# Fitting an antibody Fv to a Pseudomonas XRE-family regulator

The site on this Pseudomonas transcriptional regulator, an XRE-family helix-turn-helix protein, posed a problem of mixed chemistry. Its helices and loops placed acidic, basic and hydrophobic side chains close together, so a binder had to cover nonpolar surface while compensating any polar groups it shielded from water.

Target sequence: MKDKGIASEVGAAIAALRKQQRLTQAQVAESINVEKETVSRIETGVISPSLARLRQIADVLGCTPADLFRPGSPDALDQAHKIVELLQGLNENERAMVVRVVGEVAGALRQRPCKEA

Starting Fv: VH: DVQLQESGPSLVKPSQTLSLTCSVTGDSISRRLWSWIRKFPGNRLEYMGYVLFTGSIAYNPSLKSRISITRDTSKNQYYLDLNSVTTEDTATYYCANNIFGYWGQGTLVTVSA VL: DIVLTQSPATLSVTPGNSVSLSCRASQSIDDLLHWYQQKSHESPRLLIKFANNLQSGIPSRFSGSGSGTDFTLSINSVETEDFGMYFCQQGFSDPRTFGGGTKLEIK

A model of the two together, with the target as the first chain:
Amino acid sequence: MKDKGIASEVGAAIAALRKQQRLTQAQVAESINVEKETVSRIETGVISPSLARLRQIADVLGCTPADLFRPGSPDALDQAHKIVELLQGLNENERAMVVRVVGEVAGALRQRPCKEA
Amino acid sequence: DVQLQESGPSLVKPSQTLSLTCSVTGDSISRRLWSWIRKFPGNRLEYMGYVLFTGSIAYNPSLKSRISITRDTSKNQYYLDLNSVTTEDTATYYCANNIFGYWGQGTLVTVSA
Amino acid sequence: DIVLTQSPATLSVTPGNSVSLSCRASQSIDDLLHWYQQKSHESPRLLIKFANNLQSGIPSRFSGSGSGTDFTLSINSVETEDFGMYFCQQGFSDPRTFGGGTKLEIK
């Protein structure tokens, strides 16, 4: 098994975000003027994109370059960002309260008996 | 195909809040990057701000704290609020995803007593 | 803010001739520059993204070049439907900004 490096982690994040955006590799390739195979090789970590390329990809995906360095489930990431939206317009004390309440609810849910899936 | 449509008042009085809605069909606003752009008389374009698919927002600092961009993913709409308008805010307002070339038809908003 | 300076402000051309429109950035923006056409009473239309990538559906007589600070939109054999305003726009740094535009008009 090939060791995972930063190129593989970034490539996997690109693939996950691309799929969440409902974009094909061909659509991304067209937008940044490369062959489809180049997008495939970036996503599998075979080649590393330049920083300029990462900025192009981030714009196409509707995210920041920093989002490309975050591993994680697209669903959980989407839910976390929805919570961030709810915090817009709140002051610091109000945001801290929301975070505390979320933590209390999550804690309570973990303590209930696990339901069969 | 993706379509964007601006809606809101065409006339707003000075010191009031300009509020516009962009309705999107053919794509979800929980994906992509969605912008507000305005064109002043005299053909000057200003990028007002945008919302990322994550809900993160960027505002043009020239609009100071007057601008607010919000969205409602359940209605597939995003919004512009511009507070304390003056006659200098008279412009045609566009919603857009400019990287994919999607633009609304534009709505002229006149700020006048 | 990154200032984009477009020149000339107005360019008069006889259909069939070729033209080049300039956009100069106040600092390097790599290739994160886009070109739009806007005709009277229409919305802007994306022509070129990322300096040189022709948007799908745009005629091949349009091309873009440049990187860093100096960018060019070229129109080979201008047609009558090409007259109107042309704007460049950078996506390198917030706030994103537009150039002042070049008016392409019939000579």
């Amino acid at each position: 098994m090939k060791d995972k490096g930063i190129a593989s982690e970034v490539g996997a994040a690109i693939a996950a975000l691309r799929k969440q955006q409902r974009l094909t590799q061909a659509q991304v390739a067209e937008s940044i003027n490369v062959e489809k195979e180049t997008v495939s090789r970036i996503e599998t970590g075979v080649i590393s994109p330049s920083l300029a390329r990462l900025r192009q990809i981030a714009d196409v995906l509707g995210c920041t370059p920093a989002d490309l360095f975050r591993p994680g489930s697209p669903d959980a990431l989407d839910q976390a960002h929805k919570i961030v939206e709810l915090l817009q317009g709140l002051n610091e004390n109000e945001r801290a309260m929301v975070v505390r309440v979320v933590g209390e609810v999550a804690g309570a849910l973990r303590q209930r008996p696990c339901k069969e899936a | 195909d993706v379509q964007l449509q601006e809606s809101g008042p065409s006339l707003v009085k000075p010191s009031q809040t300009l509020s516009l809605t962009c309705s999107v069909t053919g794509d979800s606003i929980s994906r992509r990057l969605w912008s507000w752009i305005r064109k002043f008389p005299g053909n000057r374009l200003e990028y007002m701000g945008y919302v990322l698919f994550t809900g993160s927002i960027a505002y043009n600092p020239s609009l100071k704290s007057r601008i607010s961009i919000t969205r409602d993913t359940s209605k597939n709409q995003y919004y512009l609020d511009l507070n304390s308008v003056t006659t200098e805010d008279t412009a045609t307002y566009y919603c857009a995803n400019n990287i994919f070339g999607y633009w609304g038809q534009g709505t002229l908003v006149t700020v006048s007593a | 803010d990154i200032v984009l300076t477009q020149s000339p402000a107005t360019l008069s051309v006889t259909p069939g001739n070729s033209v080049s429109l300039s956009c100069r950035a106040s600092q390097s923006i790599d290739d994160l520059l886009h070109w739009y056409q806007q005709k009277s009473h229409e919305s802007p239309r994306l022509l070129i993204k990322f300096a040189n990538n022709l948007q799908s559906g745009i005629p091949s007589r349009f091309s873009g070049s440049g990187s860093g600070t100096d960018f060019t939109l070229s129109i080979n054999s201008v047609e009558t439907e090409d007259f109107g305003m042309y704007f460049c726009q950078q996506g390198f740094s917030d706030p994103r900004t537009f150039g002042g535009g070049t008016k392409l008009e019939i000579k």

All structures and binding effects here were computed, and confirming them would take experiments. Binder residues carry H: (heavy chain) or L: (light chain), and target residues have no prefix. Numbering is sequential along each chain and follows no antibody scheme. Each variant was compared with the baseline, the best design up to that point.

## Variant 1: H:Leu52Ala and L:Asp31Asn

My guess from the prediction was that H:Leu52Ala with L:Asp31Asn strengthened binding. In CDR-H2, leucine had rested against Gly62 and Cys63, whereas alanine touched only Cys63. Nearby, H:Phe53 gained Leu61 and H:Thr54 traded His81 for a hydrogen bond to Asp67, so a smaller side chain may have let the loop settle differently. In CDR-L1, asparagine kept the hydrogen bond to Gln56 without the charge. Neither replacement was tested alone, and both were carried forward.

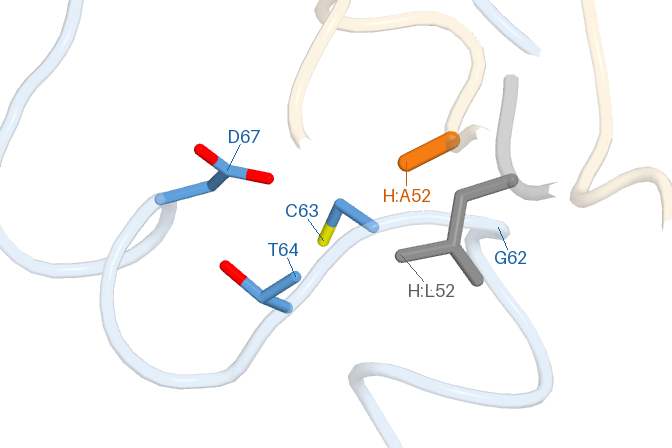
H:Leu52Ala beside Gly62, Cys63 and Asp67, with the old side chain gray, the new one orange and target residues blue. In every panel, a dashed line is a polar contact in that particular model; some don't hold up in repeat predictions, and the text doesn't count them.

## Variant 2: H:Phe53Ile and L:Ser93Gln

With H:Phe53Ile and L:Ser93Gln, the modelled complex seemed about as tightly bound. Isoleucine lost the ring's contacts with Leu17 and Leu61 but kept Gln21, Cys63 and the main-chain hydrogen bond to Gly62. The CDR-L3 glutamine only grazed Arg55. The ring therefore looked dispensable, though the baseline stayed as it was.

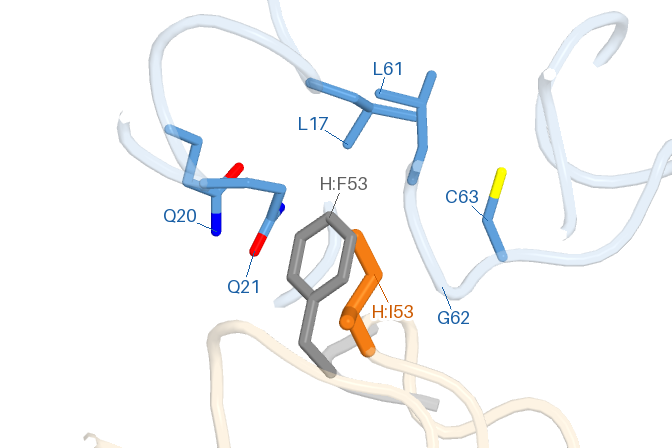
H:Phe53Ile among Leu17, Gln21, Leu61, Gly62 and Cys63.

## Variant 3: H:Arg31Glu and H:Thr54His

With H:Arg31Glu and H:Thr54His, the Fv was predicted to rank far below the baseline. In CDR-H1, glutamate turned a like-charge encounter with Arg22 into a salt bridge, which looked attractive. However, histidine bonded to His81 in place of threonine's partner Asp67, and the H:Arg32 backbone lost its hydrogen bond to Gln21. Those losses may have outweighed the new ion pair, but either replacement could have been responsible.

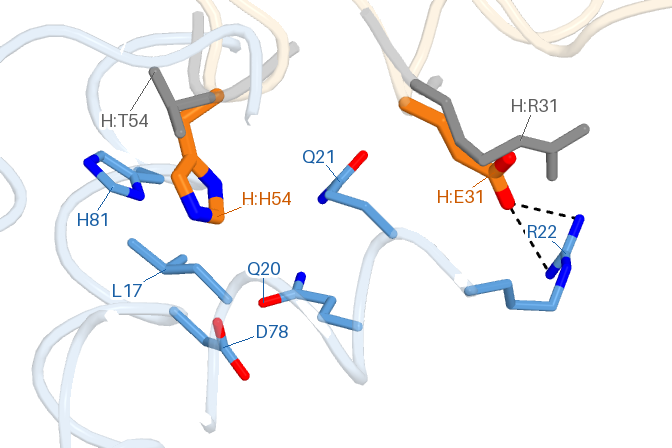
H:Arg31Glu and H:Thr54His near Gln21, Arg22 and His81, with the old binder superimposed on the new pose.

## Variant 4: H:Ser56Asp and L:Ser93Ala

H:Ser56Asp with L:Ser93Ala weakened predicted binding. The CDR-H2 serine had hydrogen-bonded to Asp67. Aspartate found hydrogen bonds to Thr64 and His81 and a salt bridge to Arg70, but put its negative charge beside Asp67. That repulsion was a plausible cause, since neither residue at L:93 made lasting contact with the target.

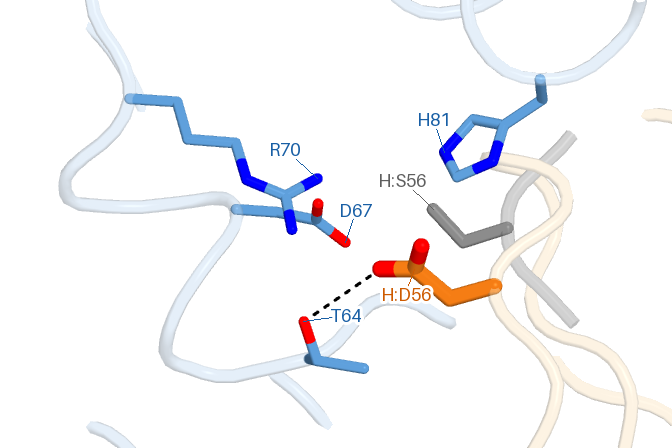
H:Ser56Asp with Thr64, Asp67, Arg70 and His81.

## Variant 5: L:Leu32Met and L:Phe50Tyr

With L:Leu32Met and L:Phe50Tyr, the computed complex seemed more loosely bound. Methionine in CDR-L1 stayed against Arg55 and Gln56 but lost Ala52. Tyrosine in CDR-L2 kept Ser31, Ile32 and Gln56, lost Val60, and gained no hydrogen bond to the target. The backbone bond from L:Gly91 to Arg55 also disappeared. Together, these conservative replacements apparently spoiled a close fit.

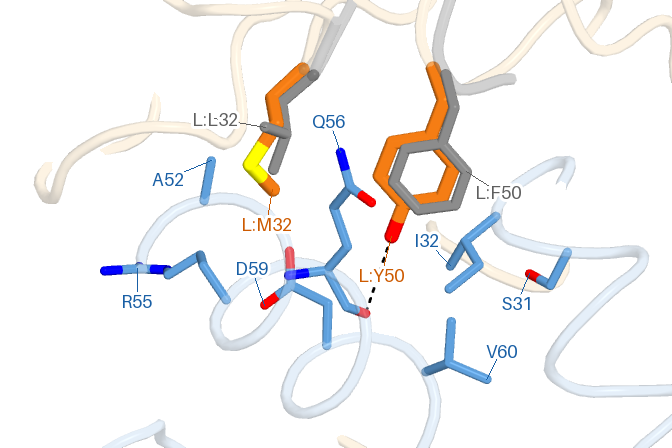
L:Leu32Met and L:Phe50Tyr facing Ile32, Ala52, Arg55, Gln56 and Val60.

## Variant 6: H:Ser30Tyr and L:Asn53Lys

With H:Ser30Tyr and L:Asn53Lys, the Fv was predicted to rank alongside the baseline. The CDR-H1 tyrosine merely brushed Gln20 and Gln21. Lysine in CDR-L2 formed a salt bridge with Glu30 but gave up asparagine's hydrogen bond to the Ser31 backbone, perhaps an even trade. Neither was kept.

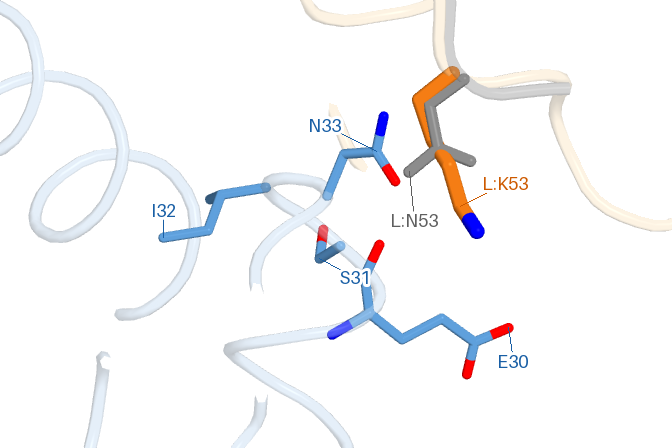
L:Asn53Lys next to Glu30, Ser31 and Asn33.

## Variant 7: H:Leu33Gln

My reading of the model was that H:Leu33Gln left binding essentially unchanged. This CDR-H1 residue still lay against Gly62, and glutamine added hydrogen bonds to Asp59 and the Cys63 backbone. They may only have repaid the cost of stripping water from the amide, and leucine stayed.

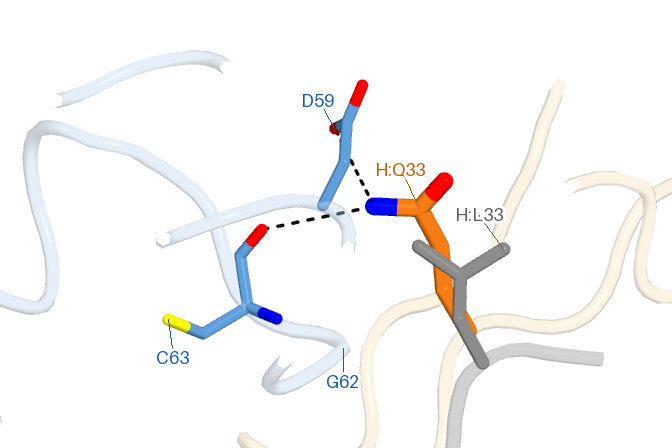
H:Leu33Gln beside Asp59, Gly62 and Cys63.

## Variant 8: H:Phe53Ser

With H:Phe53Ser, the modelled complex seemed more tightly bound. Serine gave up the ring's packing, including Leu17 and Leu61, and retained the main-chain bond to Gly62. Its hydroxyl added hydrogen bonds to Gln21 and the Gly62 backbone, although H:Arg32 lost its backbone bond to Gln21 and H:Ile99 lost touch with Asp59. Since the earlier isoleucine variant had made little difference, I inferred that well-placed polar bonds mattered more here than hydrophobic bulk. Serine joined the baseline.

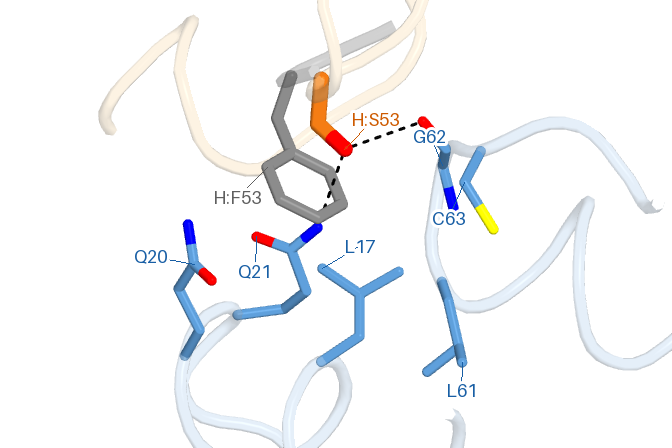
H:Phe53Ser among Leu17, Gln21, Leu61 and Gly62.

## Variant 9: H:Tyr50Asn and L:Phe50Ile

With H:Tyr50Asn and L:Phe50Ile, the Fv fell below the baseline as a predicted binder. The CDR-H2 tyrosine had leaned on Thr64, while asparagine found no steady partner. Isoleucine kept Ile32 and Gln56 but exchanged Ser31 for Asn33. Among several shifts elsewhere, H:Ser56 lost its bond to Asp67. Removing two broad aromatic surfaces probably hurt, though their separate costs were unknown.

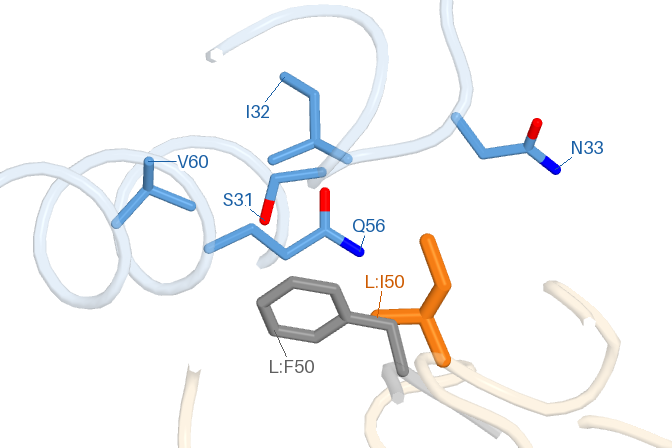
L:Phe50Ile with Ser31, Ile32, Asn33 and Gln56.

## Variant 10: L:Arg96Leu

L:Arg96Leu greatly weakened predicted binding. The CDR-L3 arginine had formed a salt bridge with Asp59 despite lying near the positive Arg55. Leucine removed both interactions and only skimmed Arg55, while heavy-chain contacts with Val60, Cys63 and Glu85 also went. The salt bridge appeared to be worth far more than relief from the repulsion, and it may have helped position both chains.

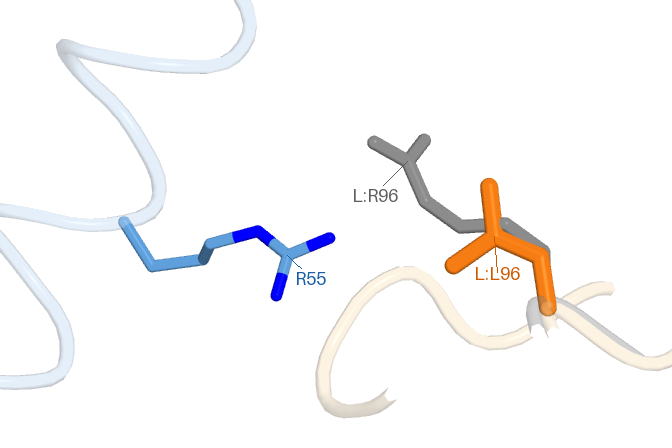
L:Arg96Leu near Arg55, with the old binder superimposed on the new pose.

## Variant 11: H:Gly55Lys and L:Phe92Gly

With H:Gly55Lys and L:Phe92Gly, the computed complex seemed about as tightly bound as before. In CDR-H2, glycine's backbone bond to His81 gave way to glancing lysine contacts with Asp78 and His81. The CDR-L3 phenylalanine had hardly touched Arg55, and glycine did likewise, suggesting that the ring contributed little. The baseline stood.

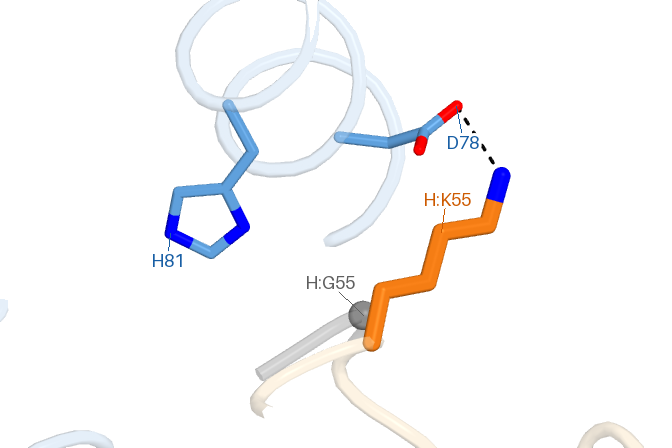
H:Gly55Lys beside Asp78 and His81.

## Variant 12: L:Gly91Val and L:Phe92Asn

With L:Gly91Val and L:Phe92Asn, the Fv was predicted to rank above the baseline. In CDR-L3, valine lost glycine's backbone bond to Arg55 and made only light contact with Arg55 and Asp59. Asparagine grazed Arg55, as the ring had. Elsewhere, H:Ile99 regained Asp59 and H:Tyr59 lost a hydrogen bond to Glu85. These contacts did not clearly explain the gain. Both replacements were carried forward.

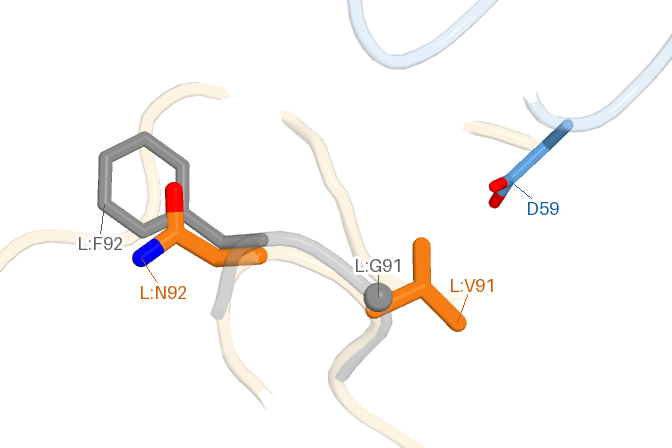
L:Gly91Val and L:Phe92Asn near Asp59.

## Variant 13: L:Asp30Tyr

My guess from the computation was that L:Asp30Tyr left binding about the same. Both side chains at this CDR-L1 position rested against Ala52, and the larger ring found no additional partner. Aspartate was retained.

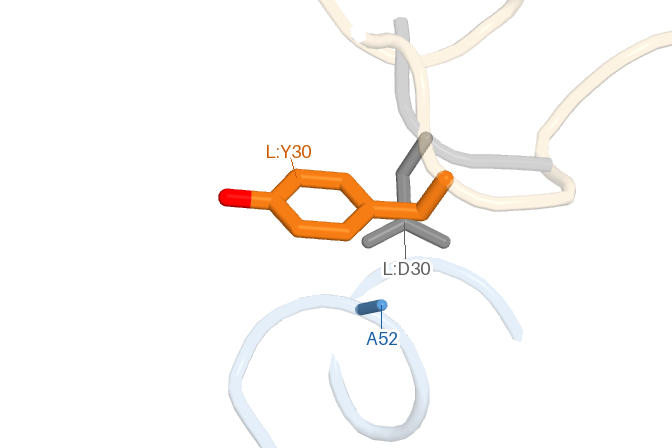
L:Asp30Tyr next to Ala52.

## Variant 14: L:Leu32Tyr

With L:Leu32Tyr, the modelled complex seemed much more loosely bound. Tyrosine kept leucine's contacts with Ala52, Arg55 and Gln56 and even added a hydrogen bond to the Ala52 backbone. Yet L:Asp30 lost Ala52, and H:Ile99 in CDR-H3 lost both Asp59 and Val60. The bulkier ring may have acted as a wedge, holding other parts of the Fv off the helix.

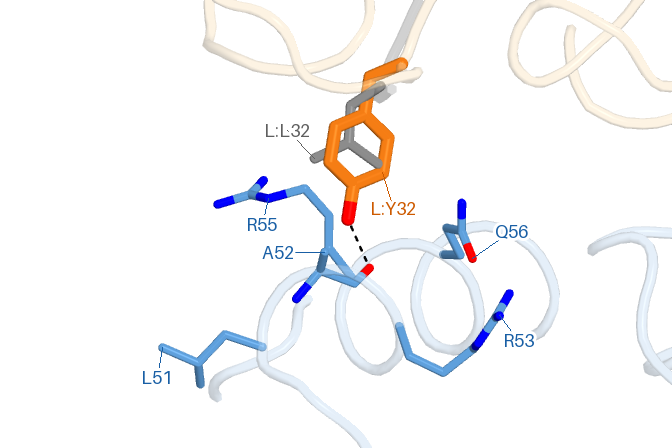
L:Leu32Tyr against Ala52, Arg55 and Gln56.

## Variant 15: H:Ile57Lys

With H:Ile57Lys, the Fv was expected to rank level with the baseline. In CDR-H2, isoleucine's packing against Glu85 became a salt bridge. Ion pairs often gain little once lost hydration is counted, which may have applied here. Isoleucine stayed.

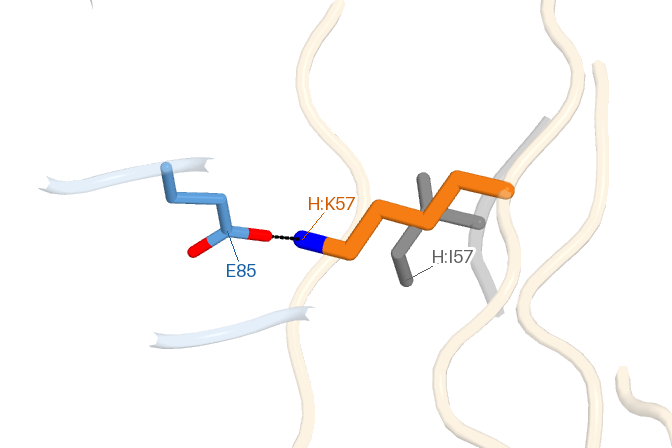
H:Ile57Lys beside Glu85.

## The final design

The best design was variant 12, carrying H:Leu52Ala, H:Phe53Ser, L:Asp31Asn, L:Gly91Val and L:Phe92Asn. It ranked far above the start as a predicted binder, and its interface was modelled with confidence.

Final Fv: VH: DVQLQESGPSLVKPSQTLSLTCSVTGDSISRRLWSWIRKFPGNRLEYMGYVASTGSIAYNPSLKSRISITRDTSKNQYYLDLNSVTTEDTATYYCANNIFGYWGQGTLVTVSA VL: DIVLTQSPATLSVTPGNSVSLSCRASQSIDNLLHWYQQKSHESPRLLIKFANNLQSGIPSRFSGSGSGTDFTLSINSVETEDFGMYFCQQVNSDPRTFGGGTKLEIK

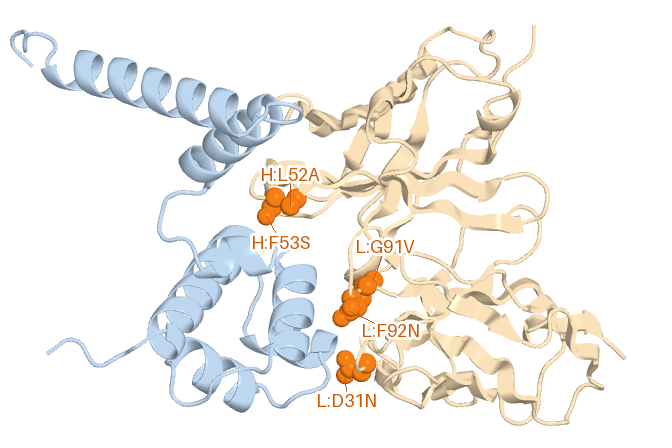
The whole final complex, with the target pale blue, the binder pale orange and side chains that differ from the start as orange spheres.

## What this target wanted from a binder

On the light chain, the predictions favored a positive partner for Asp59, supplied by L:Arg96, and closely fitted hydrophobic groups around it. L:Leu32 suited the helix face at Ala52, Arg55 and Gln56, and L:Phe50 covered Ser31, Ile32 and Gln56, although the evidence for that ring came from paired replacements. From the heavy chain, H:Ile99 and H:Phe100 extended the packing to Val60 and Leu23.

In CDR-H2, the predictions favored small side chains: alanine at H:52, serine at H:53 to bond with Gln21 and Gly62, and hydroxyls at H:54 and H:56 to meet Asp67. Of these, only H:Ser53 was tested alone. Valine and asparagine at L:91 and L:92 were favored as a pair.

The predictions argued against removing the charge at L:96, placing a bulky ring at L:32 or, less certainly, putting an acid beside Asp67. No variant that added a salt bridge, whether to Arg22, Glu30, Arg70 or Glu85, improved predicted binding, so each new contact had to be weighed against those it displaced.